Redesigning a Minibinder Against a Bacillaceae Molecular Chaperone

The target was a molecular chaperone from Bacillaceae, or possibly one domain of it, and the binder was a minibinder of 64 residues.

Target sequence: MNGLKGRREIKHAITKADCYLLRNNLQNFMKLDPHGHDGKYLIRSVYFDNFDNKILRQKTEGFYHRDKFRARLYDYDSDFINLEKKSKRDNLTYKQKCRLSAEEYERIRLGDIEWMSGDSRDLLRDLYIQMTLFQIKPTTVVDYEREVFIYEYGNVRVTFDSNVKTSYRSIYFPTK
Starting design, the initial reference: MEEEDRLLRKGDSNFFISVSVDEESPFLPYVFTRREDGGRILFLILLRKVGDKWKPVFEVFSRR

Folding the sequences together gives this model.
């Protein structure tokens, strides 16, 4: 991961009660990032995967699947879509992103991807290779609300993701 | 459950906490569950390196 800054990340499933209690106590030590609607915003992500092809996944899983791609938007704003790649190496997490237009995402969703092979954005060329070689495709939509708390003395971030909903149908971003 | 994308297949939990720090941070977070008779406690602890020792910055928990 040349030139990328890694982060150590812990993620833990919690209950609604845990979320409420931890969030309320955490306010005494960390500051809520005020972006969105008083620090809470909606995230919609479409994940790329080949999980419906188990034979291919088993042959490639340990070799080429340490990287995960997703398209993400915030507060239903389909005019601002990020293509993101999350990579894990040596207990560190690395994130890369580039902007997509709504039209570009729709072409990708429909399988019209040849234009990506020569695109100037490295991440799109990488995604083209992964879609072609490992047959990953937009598969799953995940919606949730996010709050971010920041400890201003050391770039410590705590996020609460609530009301997570998953759909395996209809993977388009709605228009405004 | 080794990977974040496993969340998509395990739709049993609707709520998640994530804690992150820089690779070379002087801060060290812990999130874990301890079982007790009659329930469990979820902890979020943040430590800071002070000299050669790790000192608590804060500790928050949820008891049920």
């Amino acid at each position: 991961m040349n030139g990328l800054k890694g982060r150590r990340e812990i993620k833990h499933a919690i209950t609604k009660a845990d979320c409420y209690l931890l969030r309320n106590n955490l306010q005494n030590f960390m500051k809520l990032d005020p972006h969105g609607h008083d620090g809470k915003y909606l995230i919609r992500s479409v994940y790329f995967d080949n999980f419906d092809n188990k034979i291919l996944r088993q042959k490639t899983e340990g070799f080429y699947h340490r990287d995960k791609f997703r398209a993400r938007l915030y507060d239903y704003d389909s005019d601002f879509i990020n293509l993101e790649k999350k990579s894990k190496r040596d207990n560190l997490t690395y994130k890369q992103k580039c902007r997509l237009s709504a039209e570009e995402y729709e072409r990708i969703r429909l399988g019209d991807i040849e234009w990506m092979s020569g695109d100037s954005r490295d991440l799109l060329r990488d995604l083209y290779i992964q879609m072609t070689l490992f047959q990953i495709k937009p598969t799953t939509v995940v919606d949730y609300e996010r709050e971010v708390f920041i400890y201003e003395y050391g770039n410590v971030r705590v996020t609460f993701d609530s009301n997570v909903k998953t759909s395996y149908r209809s993977i388009y971003f709605p228009t405004k | 459950m080794e990977e974040e994308d496993r969340l998509l297949r395990k739709g049993d939990s609707n709520f998640f906490i994530s804690v992150s720090v820089d690779e070379e941070s002087p801060f060290l977070p812990y999130v874990f569950t301890r079982r007790e008779d009659g329930g469990r406690i979820l902890f979020l602890i943040l430590l800071r390196k002070v000299g050669d020792k790790w000192k608590p910055v804060f500790e928050v928990f949820s008891r049920r």

Every structure and every verdict on binding below was computed, and none has been tested by experiment.

In the first mutant, phenylalanine replaced Leu8 in helix 1, glycine replaced Ser20 in strand 1, and arginine replaced Leu44 in strand 3. It was predicted to bind far more weakly than the reference, which was kept. Leu44 had rested against the target's Leu26 and Val158, and Arg44 held no steady contact. Gly20 kept its backbone bonds to the target's Arg7 and Arg157 but lost the side-chain hydrogen bond to Arg7 and the contact with Glu9. Phe8 moved from the target's Val142 to Val164 and Thr166. A likely contributor was the charged arginine, poorly suited to a greasy patch, though the three swaps were not separated.

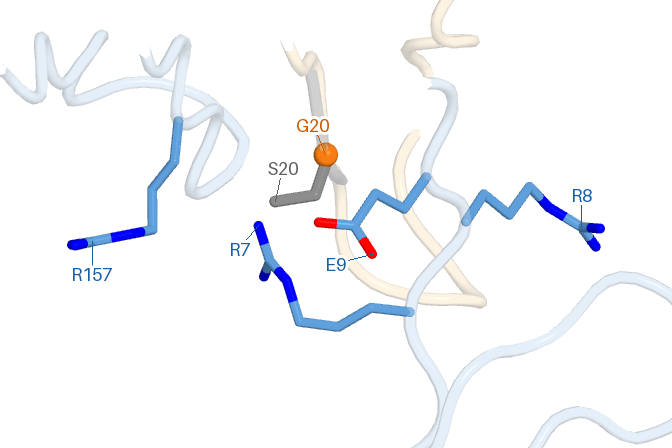
Glycine in place of Ser20, with the old side chain in gray, the new residue in orange and the target's Arg7, Arg8, Glu9 and Arg157 in blue. Dashes in these pictures mark polar contacts in a single prediction; the text counts only contacts that most of the models share.

The next mutant carried aspartate in place of Glu3 in helix 1, histidine in place of Phe27 in strand 2, and glutamine in place of Val31, also in strand 2. Predicted binding was reduced, and the reference stayed. Phe27 had sat among the target's Tyr151, Tyr153, Gly154 and Val156; His27 kept all but Gly154. Val31 had touched the target's Ile10 and His12, and Gln31 kept only Ile10. Position 3 had no steady contact either way. Both strand 2 swaps put a more polar side chain against a largely nonpolar surface, which may explain the loss.

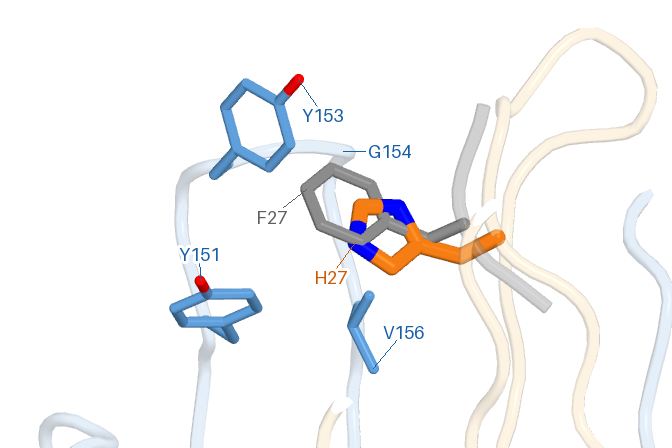
Histidine in place of Phe27, beside the target's Tyr151, Tyr153, Gly154 and Val156.

Glutamine was then placed at Glu4 in helix 1, serine at Glu23 in the loop after strand 1, and threonine at Phe58 in strand 4. This mutant scored below the reference in predicted binding and was set aside. Glu4 had formed a salt bridge with the target's Lys86, which uncharged glutamine cannot do; Gln4 lay against Lys11 instead. Ser23 kept its backbone pairing with the target's Gly6 and its contact with Leu92, but lost a backbone hydrogen bond to Arg8. Phe58 had covered the target's Leu26, Phe29 and Met30, while Thr58 reached only Phe29. Any of these losses could have mattered.

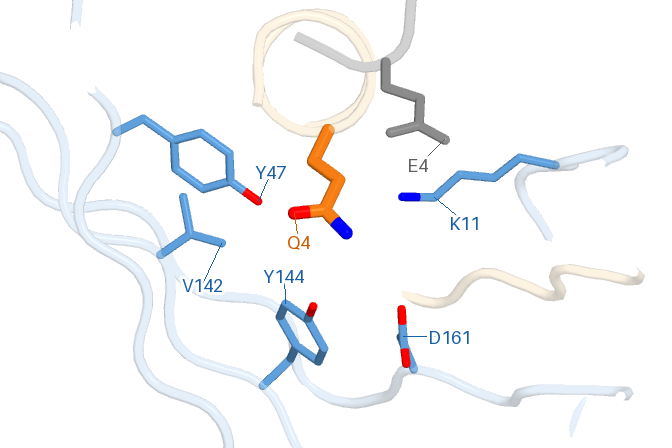
Glutamine in place of Glu4, with the old binder laid onto the new pose, near the target's Lys11, Tyr47, Val142, Tyr144 and Asp161.

Another mutant combined glutamate for Phe16 in strand 1, arginine for Glu23, and serine for Val31. It was predicted to destabilize the complex, so the reference did not change. Phe16 had nestled against the target's Lys11, Ala13 and Val164. Glu16 kept the backbone pairing with the target's Asp161 but touched only Lys11, and its negative charge came close to that of Asp161. Repulsion there is a plausible cause. Arg23 lost the backbone bond to the target's Arg8, and Ser31 exchanged the contact with Ile10 for a hydrogen bond to His12, so the blame may be shared.

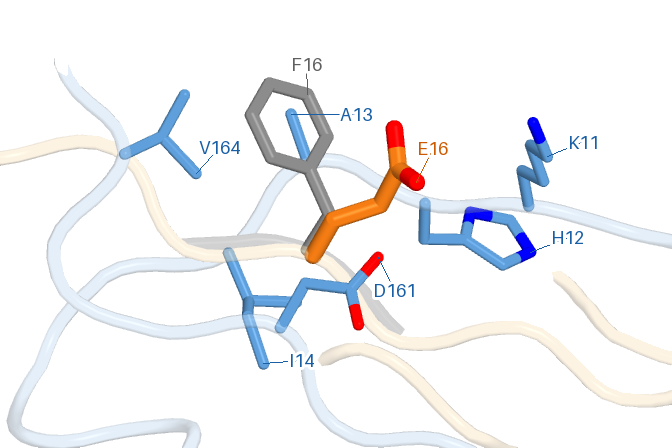
Glutamate in place of Phe16, near the target's Lys11, His12, Ala13, Ile14, Asp161 and Val164.

Glutamine in place of Leu7 in helix 1, proline in place of Phe16, and arginine in place of Leu46 in strand 3 made up the following mutant. It was predicted to bind far more weakly, and the reference held. The model gave no pose reliable enough to compare contacts. In the reference, Leu7 had no steady contact, Phe16 paired through its backbone with the target's Asp161, and Leu46 lay against Tyr151 and Val156. Proline lacks the backbone hydrogen that strand pairing normally uses, which may have contributed, but Arg46 also put a charge in a nonpolar site.

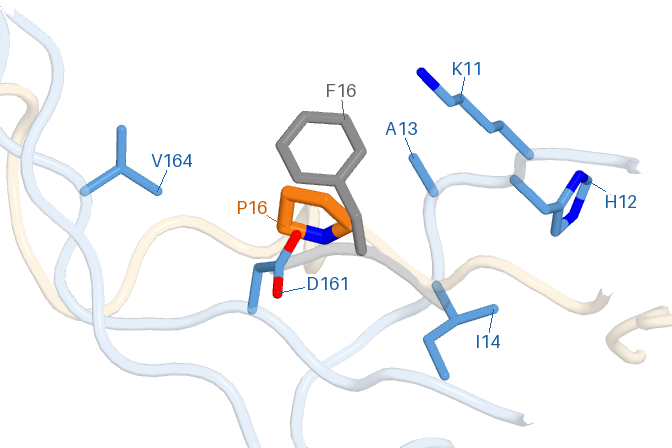
Proline in place of Phe16, near the target's Lys11, His12, Ala13, Ile14, Asp161 and Val164.

With valine in place of Leu8 and alanine in place of Ser62, in the loop at the binder's end, predicted binding was essentially unchanged, and the reference was retained. Val8 left the target's Val142 for Val164 and Thr166. Ala62 gave up the hydrogen bond between Ser62 and the target's Asp18, yet still touched Asp18, Leu21 and Leu22. The lost bond perhaps counted for little, although a small cost at one position could have been offset at the other.

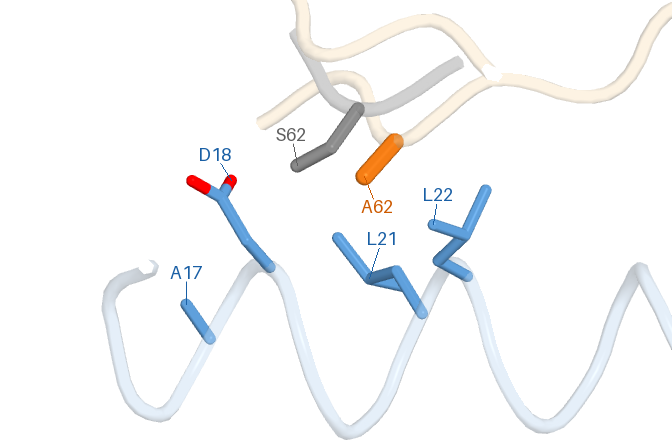
Alanine in place of Ser62, beside the target's Ala17, Asp18, Leu21 and Leu22.

Leucine then replaced Phe16, glutamate replaced Val19 in strand 1, and leucine replaced Thr33 in strand 2. The mutant was predicted to bind more weakly than the reference, which remained in place. Leu16 kept the backbone pairing with the target's Asp161 and the contact with Ala13, but no longer reached Lys11 or Val164. Glu19 still paired with the target's Ile10 and still touched Val158, now with a charged side chain against a nonpolar one. Leu33 gained contact with His12. The smaller Leu16 and the charged Glu19 are both reasonable suspects.

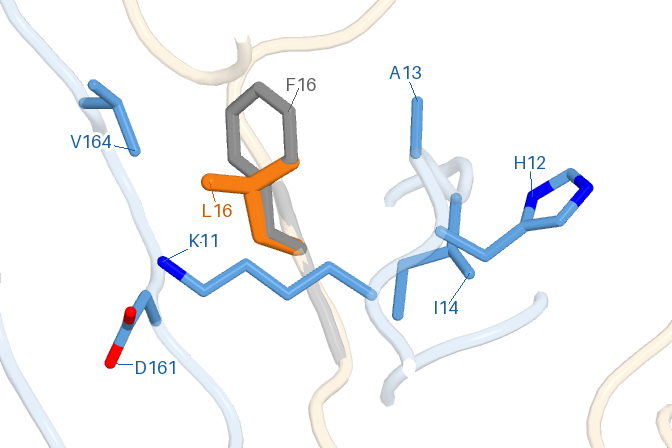
Leucine in place of Phe16, near the target's Lys11, His12, Ala13, Ile14, Asp161 and Val164.

Isoleucine for Phe15 in strand 1 and glutamate for Ser20 came next. Predicted binding was reduced, and the reference was not replaced. Phe15 had filled a site formed by the target's Ile14, Thr15, Lys16, Cys19, Ser162 and Asn163; Ile15 kept the backbone pairing with Ile14 but lost touch with Thr15 and Asn163. Glu20 gained salt bridges with the target's Arg7 and Lys95, while sitting close to the like charge of Glu9. The new attractions evidently did not make up for the mutant's losses, perhaps because isoleucine is smaller than phenylalanine.

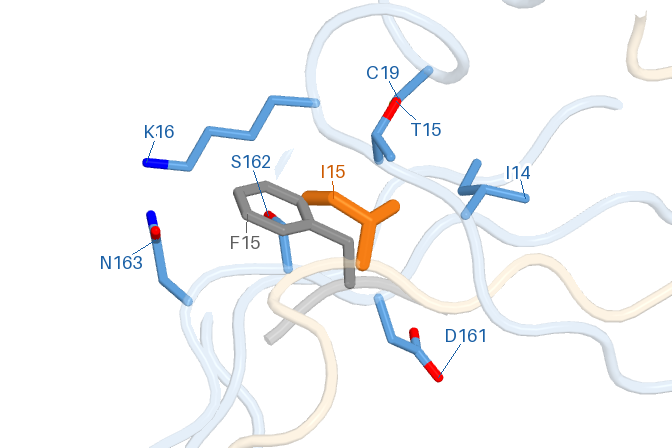
Isoleucine in place of Phe15, beside the target's Ile14, Thr15, Lys16, Cys19, Asp161, Ser162 and Asn163.

Strand 2 alone was altered in the next mutant, with tyrosine in place of Phe27 and arginine in place of Leu28. Predicted binding was improved, so both swaps were carried forward in a new reference. Tyr27 kept every contact of Phe27, with the target's Tyr151, Tyr153, Gly154 and Val156. Leu28 had touched nothing steadily, whereas Arg28 lay along the target's Arg8 despite their like charges. The longer side chain may have helped by reaching the target, but the pair was tested together and neither swap can claim the gain.

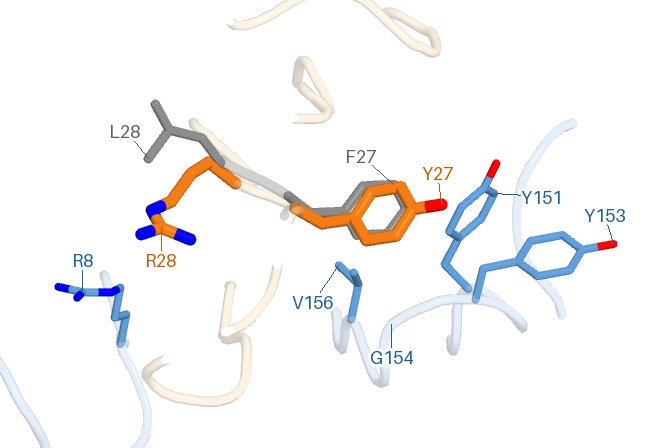
Tyrosine in place of Phe27 and arginine in place of Leu28, near the target's Arg8, Tyr151, Tyr153, Gly154 and Val156.

On this reference, alanine replaced Ser13 in the loop before strand 1, aspartate replaced Ser20, and valine replaced Leu42 in strand 3. The mutant was predicted to bind more tightly and became the reference, with all three swaps kept. Asp20 retained the backbone bonds to the target's Arg7 and Arg157 and added salt bridges to both, though it too sat near Glu9. Val42 touched the target's Leu22 as well as Ile14 and Asp18, which Leu42 had already met. Residue 13 made only slight contact before and after. Opposite charges at position 20 offer a sensible explanation, but not an isolated one.

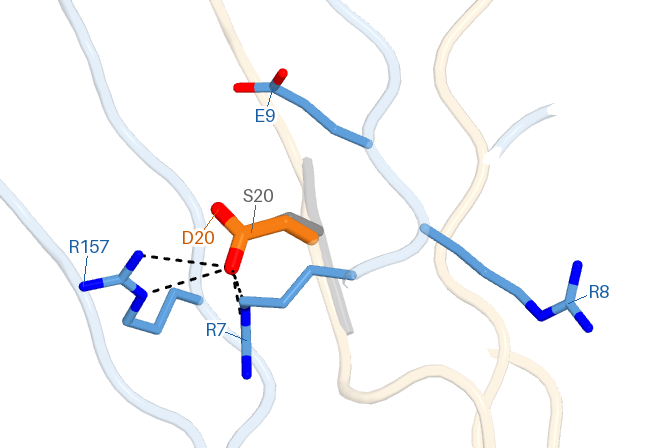
Aspartate in place of Ser20, beside the target's Arg7, Arg8, Glu9 and Arg157.

Arginine in place of Phe15 and tyrosine in place of Phe58 followed. This mutant scored below the new reference in predicted binding and was dropped. Arg15 gained hydrogen bonds to the target's Ser162 and Asn163, but lost contact with Thr15 and Cys19 and brought its positive charge close to Lys16. Tyr58 touched only the target's Phe29, where Phe58 had also met Leu26, Met30 and Tyr151. Like charges at position 15 and lost contact at position 58 may both have counted.

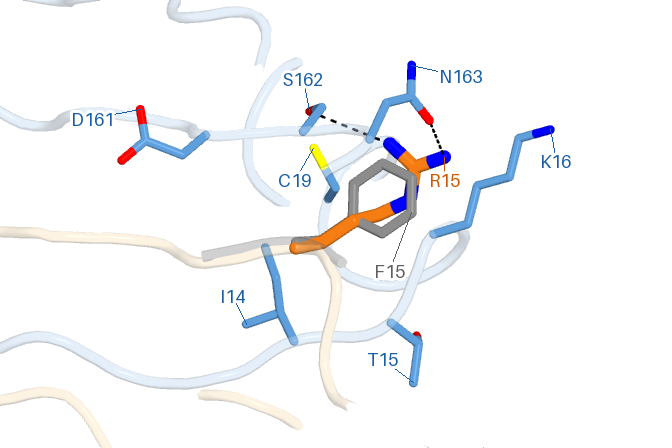
Arginine in place of Phe15, near the target's Ile14, Thr15, Lys16, Cys19, Asp161, Ser162 and Asn163.

Three strand 1 residues were changed at once: isoleucine for Phe15, leucine for Phe16, and alanine for Val19. The mutant was predicted to bind more weakly, and the reference stayed. Here the binder itself shifted. Residue 15 paired with the target's His12 instead of Ile14, residue 16 with Thr159 instead of Asp161, and residue 19 with Arg8 instead of Ile10, so the strand had slid by two residues. The smaller side chains perhaps held the original alignment less firmly.

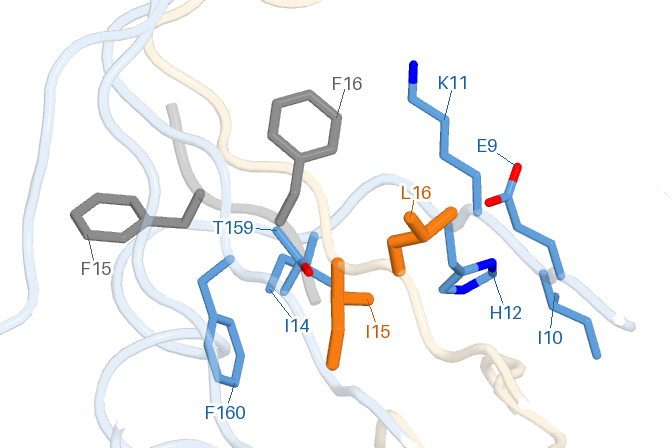
Isoleucine in place of Phe15 and leucine in place of Phe16, with the old binder laid onto the new pose, near the target's Glu9, Ile10, Lys11, His12, Ile14, Thr159 and Phe160.

Serine in place of Arg28 and arginine in place of Ser62 gave a mutant predicted to destabilize the complex by a large margin; the reference was unchanged. Ser28 made only fleeting contact with the target's Arg8, which Arg28 had lain against. Arg62 formed a salt bridge with the target's Asp18 and touched Leu21, but lost Leu22. One more salt bridge therefore did not rescue the mutant. The shorter serine may account for part of the drop, but the contacts do not explain its size.

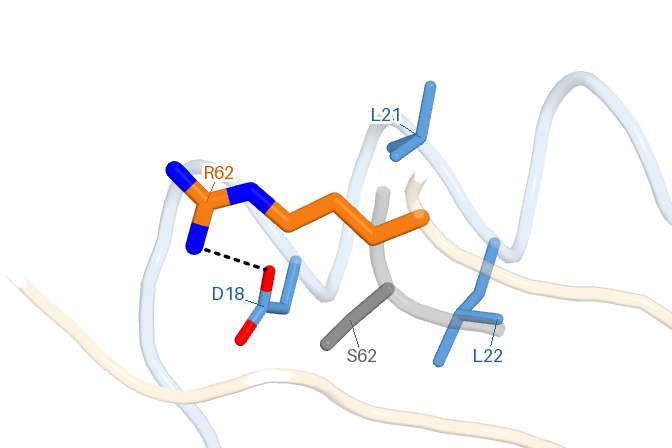
Arginine in place of Ser62, beside the target's Asp18, Leu21 and Leu22.

Leucine was tried in place of Arg9 in helix 1, together with phenylalanine in place of Tyr27. Predicted binding was about the same, and the reference was kept. Arg9 had made a salt bridge with the target's Asp49 while sitting near the like charge of Lys68. Leu9 lost both, stayed against Tyr47, added Thr140, and kept its backbone bond to Tyr168. Phe27 touched the same target residues as Tyr27. Losing an attraction and a repulsion together may have roughly balanced.

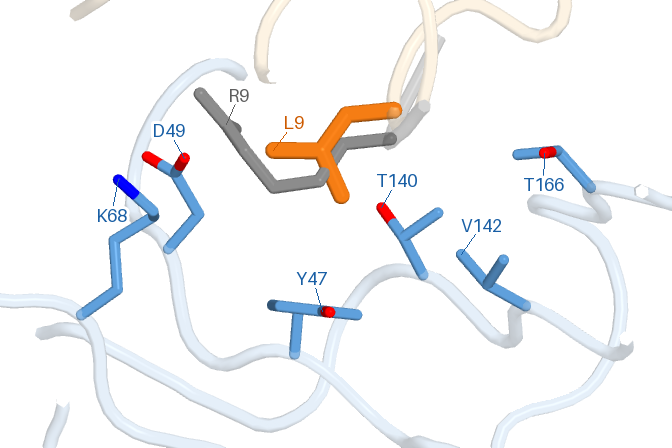
Leucine in place of Arg9, near the target's Tyr47, Asp49, Lys68, Thr140, Val142 and Thr166.

Tyrosine then took the place of both Leu46 in strand 3 and Phe61 in strand 4. Predicted binding was reduced, leaving the reference as it was. Tyr46 lost the target's Tyr151 but kept Val156, and it gained contact with Val158 and a hydrogen bond to the backbone of Arg157. Residue 61 kept its backbone hydrogen bond to Asn25. These contacts do not clearly explain the result.

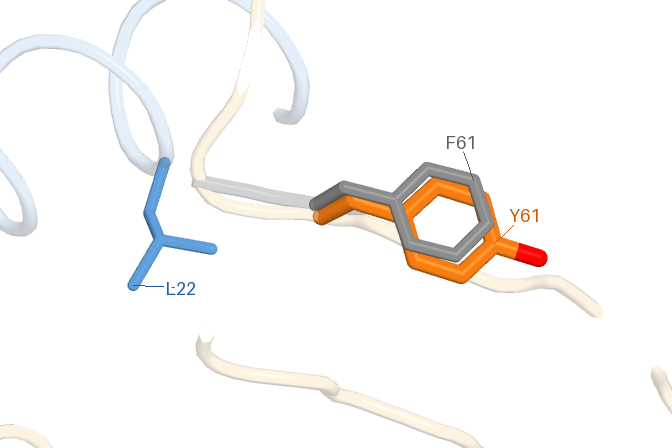
Tyrosine in place of Phe61, with the target's Leu22.

Histidine in place of Ile17 and tryptophan in place of Val21, both in strand 1, were predicted to weaken binding greatly, and the reference stood. His17 kept its backbone pairing with the target's His12 and its contacts with His12, Ile14 and Phe160, but lost Val158. Trp21 kept Arg8 and Val156 and added Ile10. Histidine is more polar than isoleucine and may suit this mostly nonpolar site less well, though the bulk of Trp21 cannot be excluded.

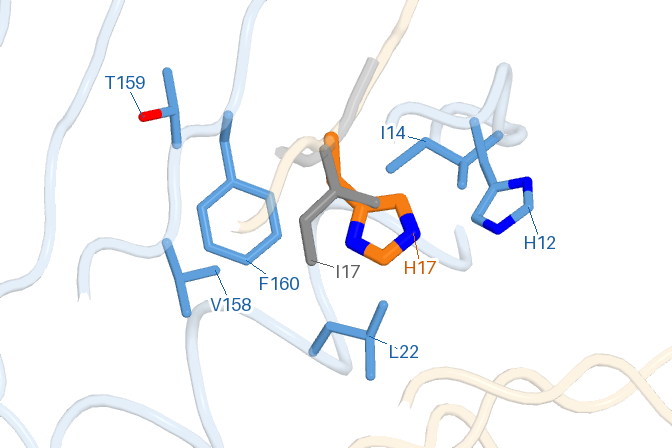
Histidine in place of Ile17, near the target's His12, Ile14, Leu22, Val158, Thr159 and Phe160.

The best design overall was thus the one that combined Ala13, Asp20, Tyr27, Arg28 and Val42, and it was predicted to bind more tightly than the starting design.

Final design: MEEEDRLLRKGDANFFISVDVDEESPYRPYVFTRREDGGRIVFLILLRKVGDKWKPVFEVFSRR

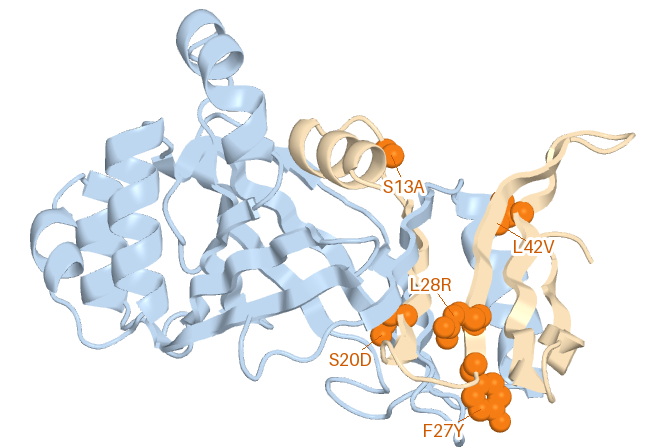
The whole final complex, with the target in pale blue, the binder in pale orange and the side chains that differ from the starting design as orange spheres.

For this target, the predictions favor a binder whose strand 1 pairs along the target's strand edges and fills the sites beside them with nonpolar side chains. Phenylalanine is the best supported choice at positions 15 and 16: every mutant that replaced either one scored lower, whether the newcomer was smaller, charged or proline, though always alongside other swaps. Isoleucine at 17 and valine at 19 and 21 are favored on thinner evidence. Position 20 faces the target's Arg7 and Arg157, and aspartate there belonged to an improved design. Glutamate did not in its one trial, but it arrived with a weakened position 15.

Elsewhere, the predictions favor an aromatic residue at 27, where phenylalanine and tyrosine looked interchangeable, and valine at 31 rather than a polar residue. They also favor leucine at 44 and 46 and phenylalanine at 58. Arginine at 28 appears useful, since it came in with a gain and its removal accompanied a large loss, but neither test isolated it. Positions 8, 9 and 62 seem more forgiving, at least toward valine, leucine and alanine respectively. The main things to avoid are charges set against nonpolar patches, like charges brought together, and cuts to the large side chains of strand 1. A new salt bridge or hydrogen bond, on these predictions, is no guarantee of repaying lost nonpolar contact.